# A nanobody against an ArsR-type helix-turn-helix protein

The starting design is a 121-residue nanobody that sits across a mostly helical face of its target, an HTH ArsR-type domain-containing protein from Pseudomonadota.

Target sequence: MQADPLDTTYRALGDPSRRAMLQHLAHSRSLTVSELAAPLPIALPTVLKHLGVLERAHLVCRKKTGRTVMVTLAPAAMAEAMAWLERTEKFWTSRLDRLAETIPTARSPVLSPPTKESS

Starting nanobody: QVQLVESGGGLVQAGGSLRLSCAASGYLSDDDVVGWFRQAPGKEREGVAAMFLSDGDALYADSVKGRFTISRDKGKNTVYLQMDSLKPEDTATYYCAALEDDYYDDDYAHWGQGTQVTVSS

Predicted structure:
Amino acid sequence: MQADPLDTTYRALGDPSRRAMLQHLAHSRSLTVSELAAPLPIALPTVLKHLGVLERAHLVCRKKTGRTVMVTLAPAAMAEAMAWLERTEKFWTSRLDRLAETIPTARSPVLSPPTKESS
Amino acid sequence: QVQLVESGGGLVQAGGSLRLSCAASGYLSDDDVVGWFRQAPGKEREGVAAMFLSDGDALYADSVKGRFTISRDKGKNTVYLQMDSLKPEDTATYYCAALEDDYYDDDYAHWGQGTQVTVSS
């Protein structure tokens, strides 16, 4: 049974090293694997494992040019995951707005829990 | 589960060559990465080379690039590290590891026992 592409994307995003790799690529058009690895406190083979996870999730692309492997963000890979989050947030916001318009706004802790002060 | 056994280490003079083998018993997924690491006495373990099992694409540390080559014989379920133009600073215990794509264990790896490489000047 194949994993849902959206599920695969979110699982790939669930690791701080993989997110750091994506952030690095977002600031640069493309990077060698060595450049991508350089700011990470993890071993070279572990970087390659993470790159494989990102590639299977279609979040990055590898292109081999001679002896060099270049990595780029995939053009539209994150778009479906972002669209899902945006639709879900918009749906929930729209539902709450319609409820507030239909029922007079009550002063209820359920809707606006107090902000805790830090020490 | 997979077990890894390294072999092929030994004593060699500078400029010489050795081929290390990493024989796997059990399943290696094509989604896995196999890596070679080394550790010299008093130093931290470092990654030396790694390869995607799916397509054989490899990456090397700068210190060994152009001298070391990782390869796979799928039929023998074995990964090799060909080490040419060896230098005394390559002296270390060499380990292979299979790094699996396990979403529940981010650093999940199966390690071999290690094989000693000693390069004399």

Residues are numbered sequentially along each chain, without an antibody numbering scheme. All structures here are models, and the effects on binding are computed estimates that no experiment has tested.

The nanobody's V33 (CDR1), F37 (framework), A50, F52 and L59 (CDR2) and L99 (CDR3) cover a largely nonpolar patch around the target's P45 and L48. Charges line the rim. Binder D55 and D57 pair with target R62, with D57 also reaching target K64. Binder D31 and D101 meet target R56, and binder Y103 rests against target R11. Each candidate is compared with the baseline, the best design so far, which at first is this one.

1. D55Y/D57E is predicted to impair binding severely. In the baseline, these CDR2 aspartates form salt bridges with the target's basic R62 and K64 patch. Tyrosine removes a charge and adds bulk, while glutamate holds its charge farther out. Either could upset the pairing, but the candidate cannot be placed reliably enough to tell.

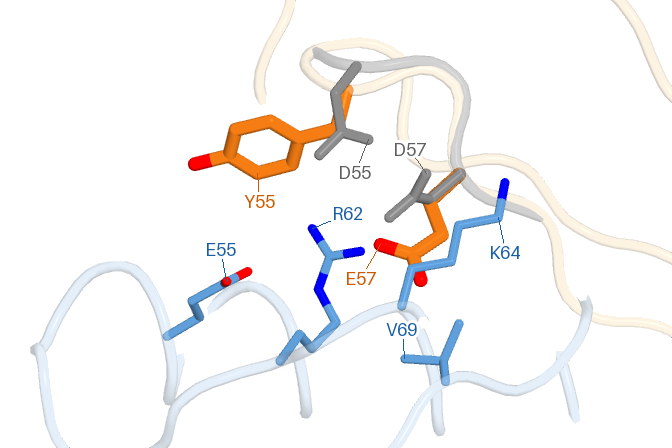
D55Y/D57E laid onto the baseline pose near target E55, R62 and K64, with old side chains in gray, new ones in orange and target residues in blue. These views use one predicted model apiece and draw its polar contacts as dashes; some don't hold up in repeat predictions, and the text doesn't count them.

2. With F52R/D57L, predicted binding is essentially unchanged. Binder F52 lies against target L48, L51, G52 and R62; arginine instead forms a salt bridge with target E55, while coming close to the positive R62. Binder L57 makes the opposite trade, giving up salt bridges for nonpolar contact with target V33, L48 and V69. The gains and losses may cancel, and the starting design remains the baseline.

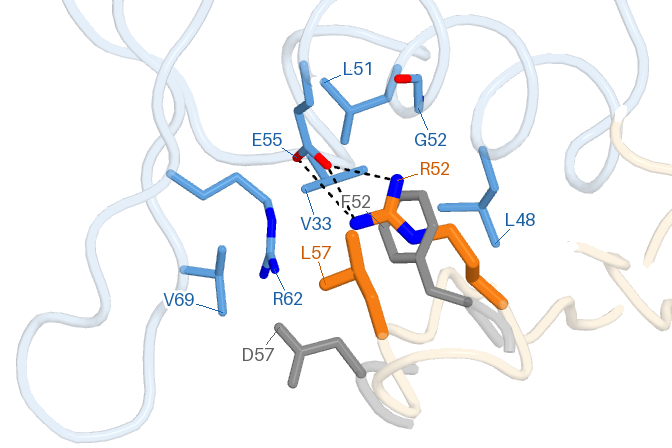
F52R/D57L among target V33, L48, E55, R62 and V69.

3. The CDR3 pair D107R/Y108V is predicted to impair binding sharply. Binder D107 has no persistent partner in the baseline and Y108 only grazes target K49, so lost contacts explain little. An arginine may be unwelcome near this basic surface, or the tyrosine may support the loop, but there is no dependable model of the complex to check against.

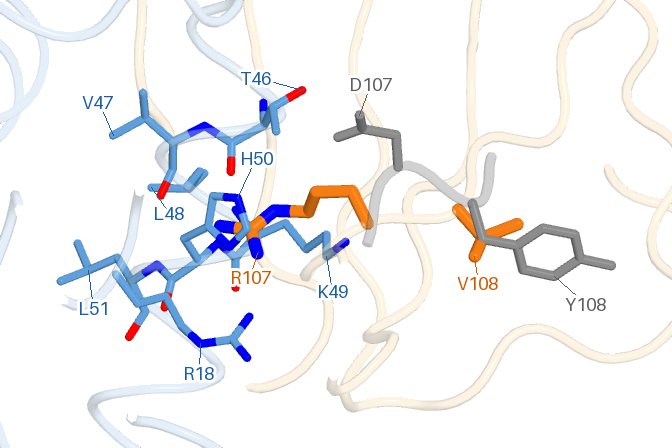
D107R/Y108V overlaid on the baseline pose, with target R18, T46 and K49 among the residues shown.

4. D57E/L99Y is expected to impair binding. Binder L99, at the base of CDR3, fits against target P45, T46 and K49, where a tyrosine may be too large. Glutamate at binder position 57 keeps the charge that suits target R62 and K64 but changes its reach. The placement is uncertain, so neither replacement can be singled out.

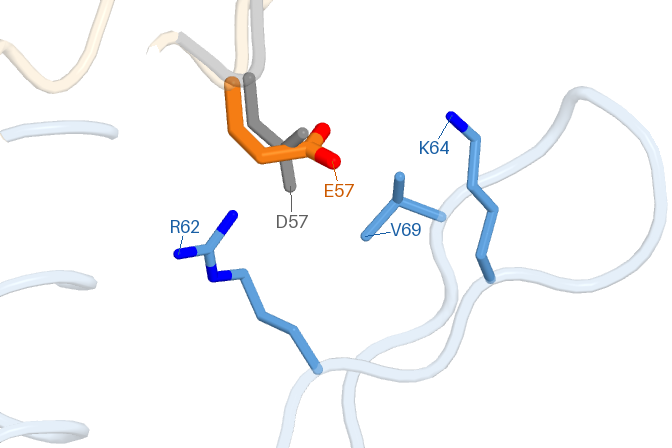
D57E beside target R62, K64 and V69.

5. For L99F/D107E, the prediction is strongly impaired binding. Another aromatic ring replaces the binder leucine that meets target P45, T46 and K49, this time alongside a conservative change at a position with no regular contact. Crowding at position 99 would fit both this candidate and the last, though neither yields a trustworthy complex.

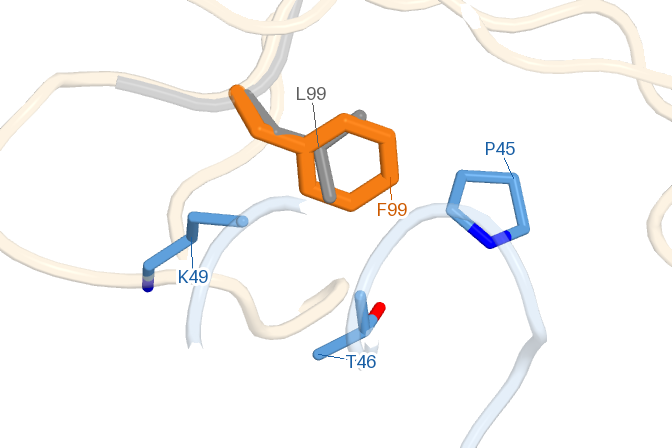
L99F superimposed on the baseline pose at target P45, T46 and K49.

6. M51Y/D55E is predicted to impair binding substantially. Binder M51 only brushes target L48, so a tyrosine there might act through the shape of CDR2. Lengthening binder D55 could also misalign its salt bridge with target R62. Both ideas remain conjecture, because the model finds no convincing position for the nanobody.

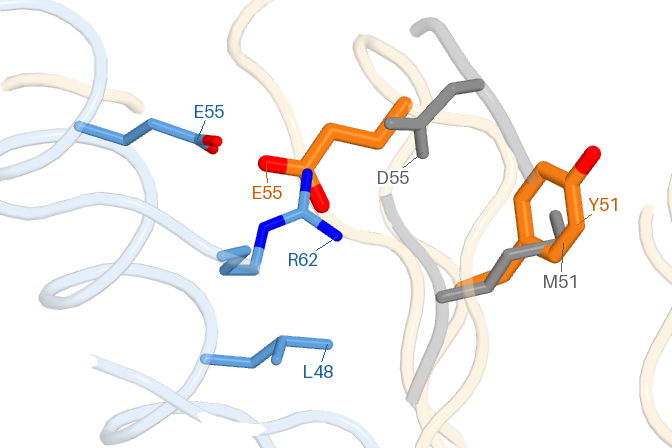
M51Y/D55E set onto the baseline pose near target L48, E55 and R62.

7. V33I/D57L is computed to impair binding heavily. The binder's V33 touches target L48 and K49, and isoleucine adds just one carbon there. Leucine removes the salt bridges from binder position 57, but that was tolerated in candidate 2. With no reliable placement, the contacts do not account for so large a drop.

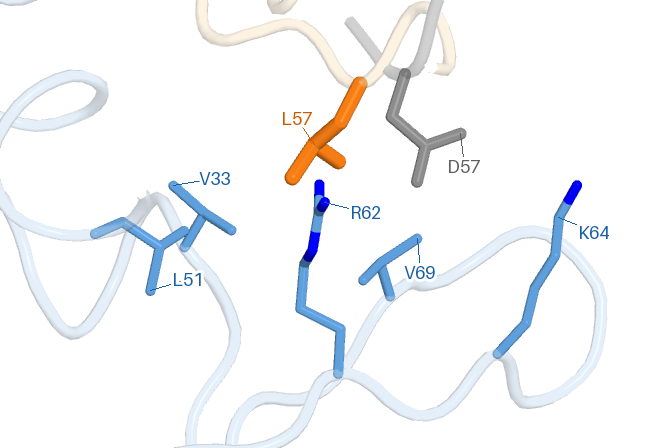
D57L with target V33, L51, R62, K64 and V69.

8. D57L/D102N is predicted to improve binding. Binder L57 exchanges the salt bridges to target R62 and K64 for close contact with R62 and V69, plausibly extending the nonpolar interface. Binder V33 also reaches target P45, and binder L59 reaches target S34. Position 102 in CDR3 has no lasting contact before or after, although it could act through the loop. Both replacements enter the baseline.

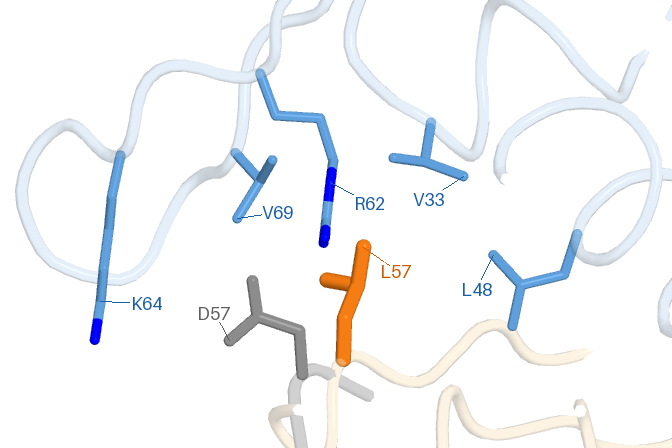
D57L surrounded by target V33, L48, R62, K64 and V69.

9. L99R/D101N is predicted to impair binding greatly. Arginine puts a positive charge where binder L99 meets target P45, T46 and the positive K49. Asparagine neutralizes binder D101, which lies against target V53 and forms a salt bridge with R56. Both changes look electrostatically unfavorable, though the candidate has no well-defined bound arrangement to confirm it.

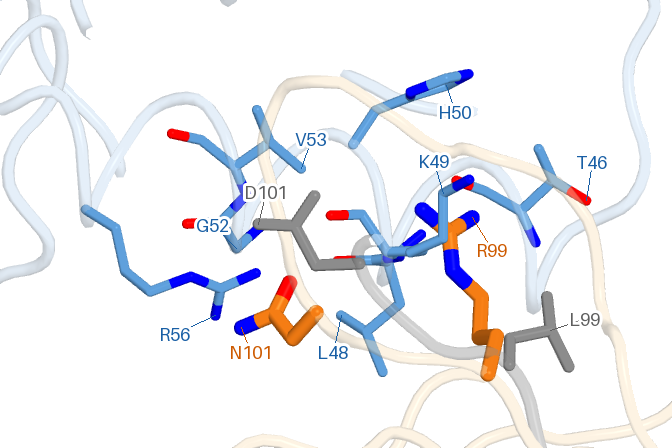
L99R/D101N laid over the baseline pose near target T46, K49, V53 and R56.

10. The model predicts that F52R/Y103D impairs binding. Binder R52 again trades the ring's nonpolar contacts for a salt bridge with target E55, close to target R62. Binder D103 loses the tyrosine's contact with target R11 and only skims V53 and R56, while binder D55 now sits near the similarly charged target E55. The new aspartate seems to recover too little for what is lost.

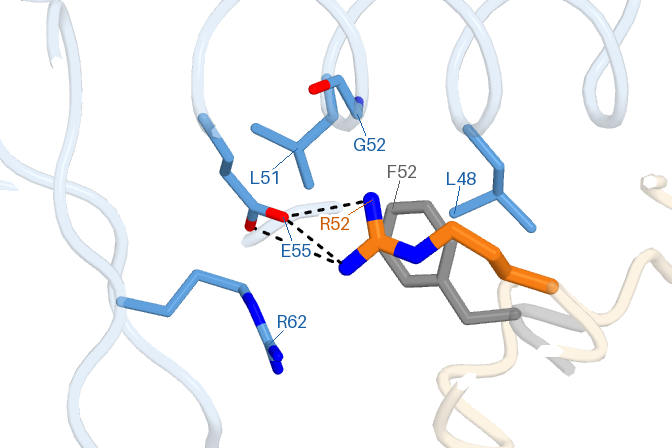
F52R facing target L48, L51, G52, E55 and R62.

11. F52R/A109F is predicted to improve binding. Here binder R52 adds a hydrogen bond to the backbone of target L48 to its E55 salt bridge, though it is still near R62. In CDR3, binder A109 made no consistent contact, whereas phenylalanine reaches target P45, and an aromatic ring is a good partner for proline. Since F52R has also appeared in neutral and unfavorable pairs, its value seems to depend on context. This candidate becomes the baseline.

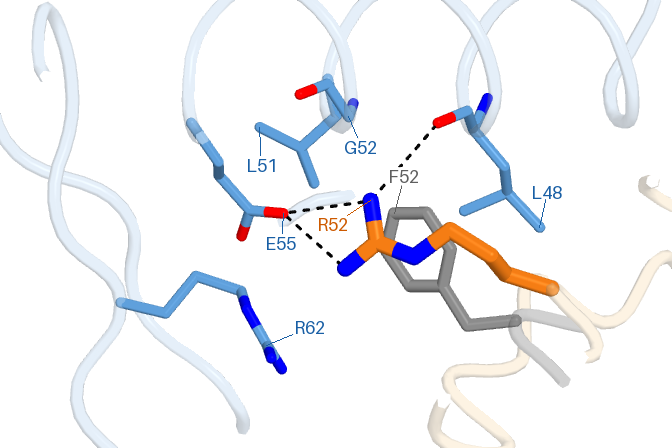
F52R next to target L48, E55 and R62.

12. V33I/Y103D is expected to improve binding. Binder I33 keeps the valine's contacts with target P45, L48 and K49, perhaps filling the space better. Binder D103 lets go of target R11 and forms a salt bridge with R56. Its neighbors engage too: binder N102 hydrogen-bonds to target K49 and R56, and binder Y104 to K49, while binder D106 loses a backbone hydrogen bond to K49. Each replacement appeared earlier in an unfavorable pair, so the surrounding sequence probably matters. Both are carried forward.

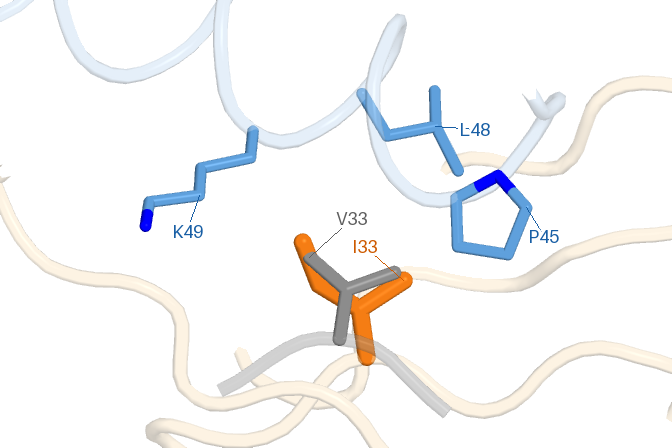
V33I against target P45, L48 and K49.

13. With L99I/F109Q, binding is predicted to be impaired. Binder I99 still meets target P45 and K49, but Q109 does not hold the phenylalanine's contact with P45, and binder D107 loses a salt bridge to target K49. Uncovering the proline is a plausible cause, although isoleucine's different branching could also shift CDR3.

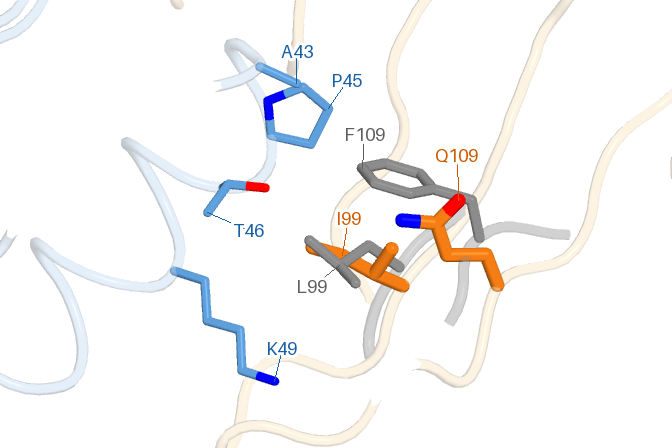
L99I/F109Q near target A43, P45, T46 and K49.

14. R52W/E100Q is predicted to impair binding drastically. Tryptophan is bulky and cannot reproduce binder R52's salt bridge with target E55, and it may also forfeit the hydrogen bond to the L48 backbone. Binder E100 has only marginal contact with target K49, but neutralizing it could weaken a longer-range attraction. The modeled complex is too uncertain to separate these effects.

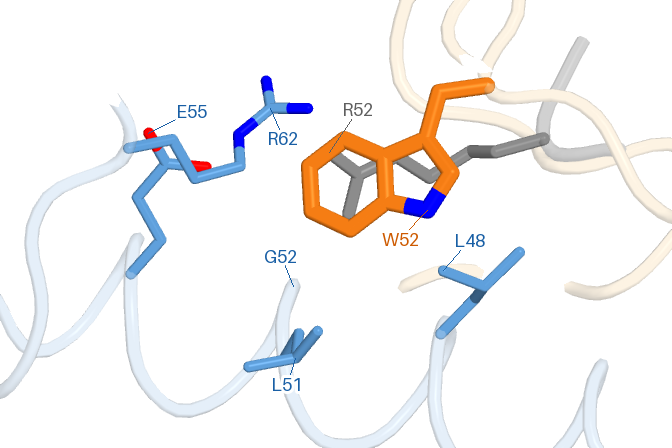
R52W alongside target L48, L51, E55 and R62.

15. L57A/F109D is expected to impair binding severely. Alanine is too short to match binder L57's reach to target V33, L48 and V69, and aspartate puts a charge where binder F109 covers target P45. No credible placement emerges, possibly because nonpolar contact is stripped from both sides of the central patch at once.

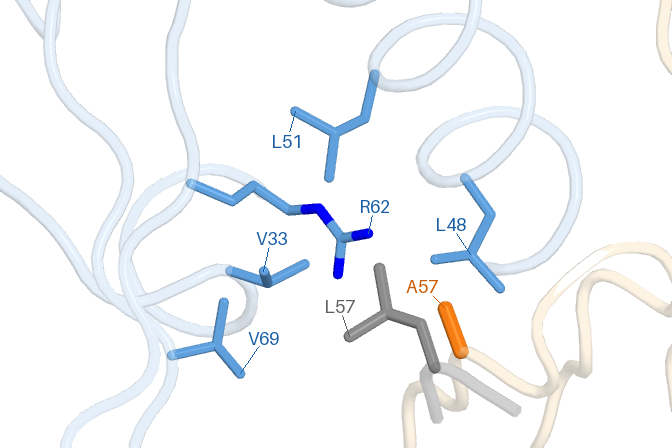
L57A with target V33, L48 and V69 nearby.

16. For D103Y/D107W, a large impairment of binding is predicted. In the baseline, binder D103 forms a salt bridge with target R56 and binder D107 with target K49. The aromatic replacements remove both charges and add bulk. Tyrosine at 103 was workable in earlier baselines, which casts suspicion on the tryptophan or the combination, but the nanobody's position is unresolved.

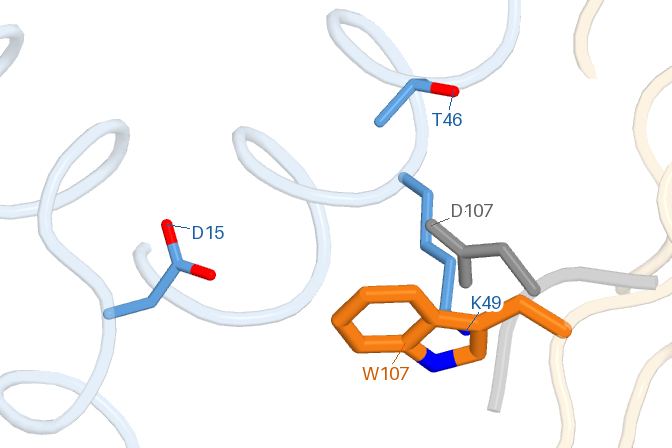
D107W placed on the baseline pose beside target D15, T46 and K49.

17. I33M/N102E is predicted to impair binding markedly. Methionine is longer and more flexible than binder I33 and may fit poorly against target P45, L48 and K49. Glutamate might seem a natural partner for target K49 and R56, but it could disturb the hydrogen bonds that binder N102 makes with them. Lacking a secure model of the complex, these remain guesses.

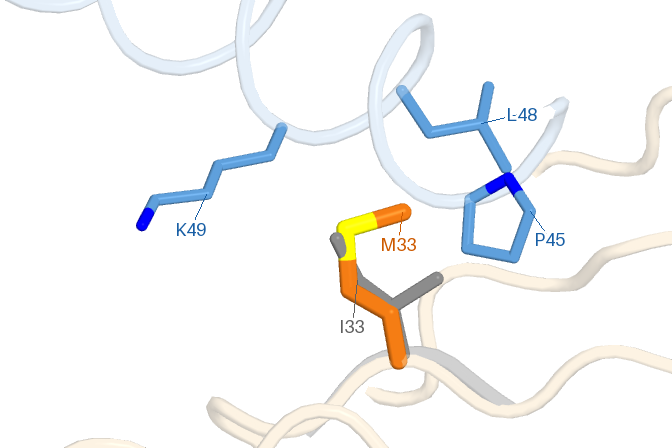
I33M overlaid on the baseline pose at target P45, L48 and K49.

18. D32Y/A58T is predicted to improve binding. Neither position keeps up any contact with the target, before or after, so the contacts do not explain the gain. The positions adjoin binder I33 in CDR1 and L57 and L59 in CDR2, and an indirect effect on those side chains is possible. Both replacements join the baseline.

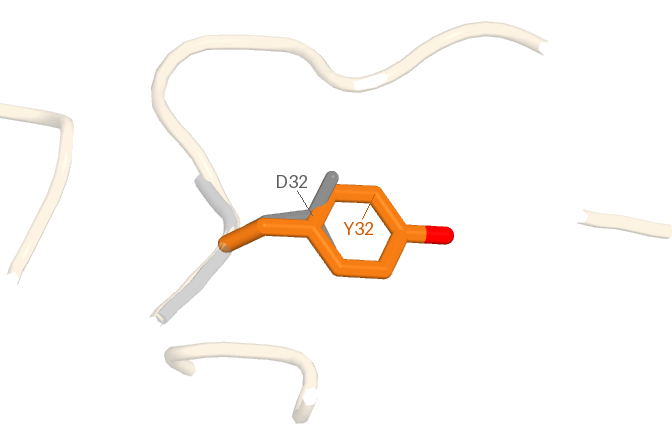
D32Y, with no target residue close enough to be drawn.

19. D103Q/F109P is computed to impair binding. Binder Q103 leans against target R11 in place of the aspartate's salt bridge with R56, and binder P109 no longer engages target P45. Binder D106 also loses a salt bridge with target K49, and a new backbone hydrogen bond between binder E100 and K49 apparently does not compensate. The baseline stands.

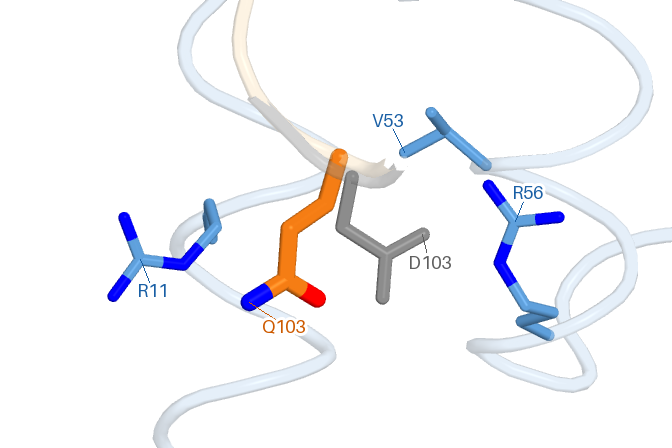
D103Q near target R11, V53 and R56.

The best design overall is candidate 18, which carries D32Y/V33I/F52R/D57L/A58T/D102N/Y103D/A109F. It has a confidently modeled interface and is predicted to bind far better than the starting design.

Final nanobody: QVQLVESGGGLVQAGGSLRLSCAASGYLSDDYIVGWFRQAPGKEREGVAAMRLSDGLTLYADSVKGRFTISRDKGKNTVYLQMDSLKPEDTATYYCAALEDNDYDDDYFHWGQGTQVTVSS

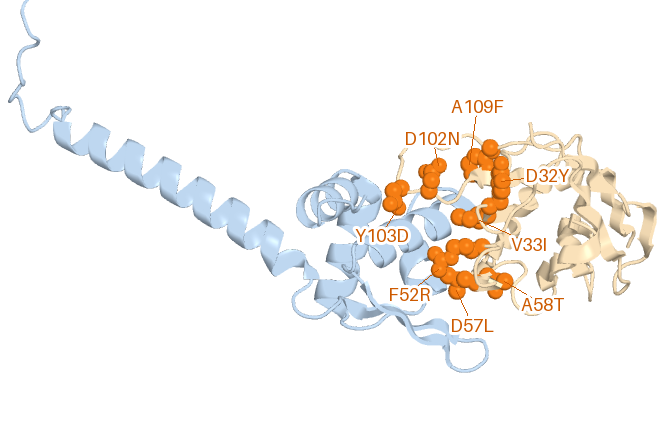
The final complex, with the target in pale blue, the nanobody in pale orange and side chains that differ from the start as orange spheres.

Because the replacements came in pairs, the lessons for individual positions are inferences. The predictions favor, first, close nonpolar cover of the target's P45 and L48. Binder I33 touches both, F37, A50, L99 and F109 surround P45, and L57 and L59 join L48 to the target's V33. This calls for aliphatic side chains at binder positions 33, 57, 59 and 99, and an aromatic ring at 109.

Around that center, they favor matched charges and hydrogen bonds. Binder R52 serves target E55 and the L48 backbone, and binder D55 pairs with target R62. An acidic CDR3 meets the basic rim, with D101 and D103 at target R56, D105 at R18, and D106 and D107 at K49. The neutral binder N102 hydrogen-bonds to both K49 and R56. Some repulsion appears tolerable, since binder R52 remains near target R62 and binder D105 near target D15.

The predictions argue against aromatic or positive side chains at binder position 99, against giving up F109 or shrinking L57, and against replacing the aspartates that pair with target K49, R56 and R62 in the final design. Even conservative changes deserve caution, and a replacement that fares poorly with one partner can be worth retrying with another.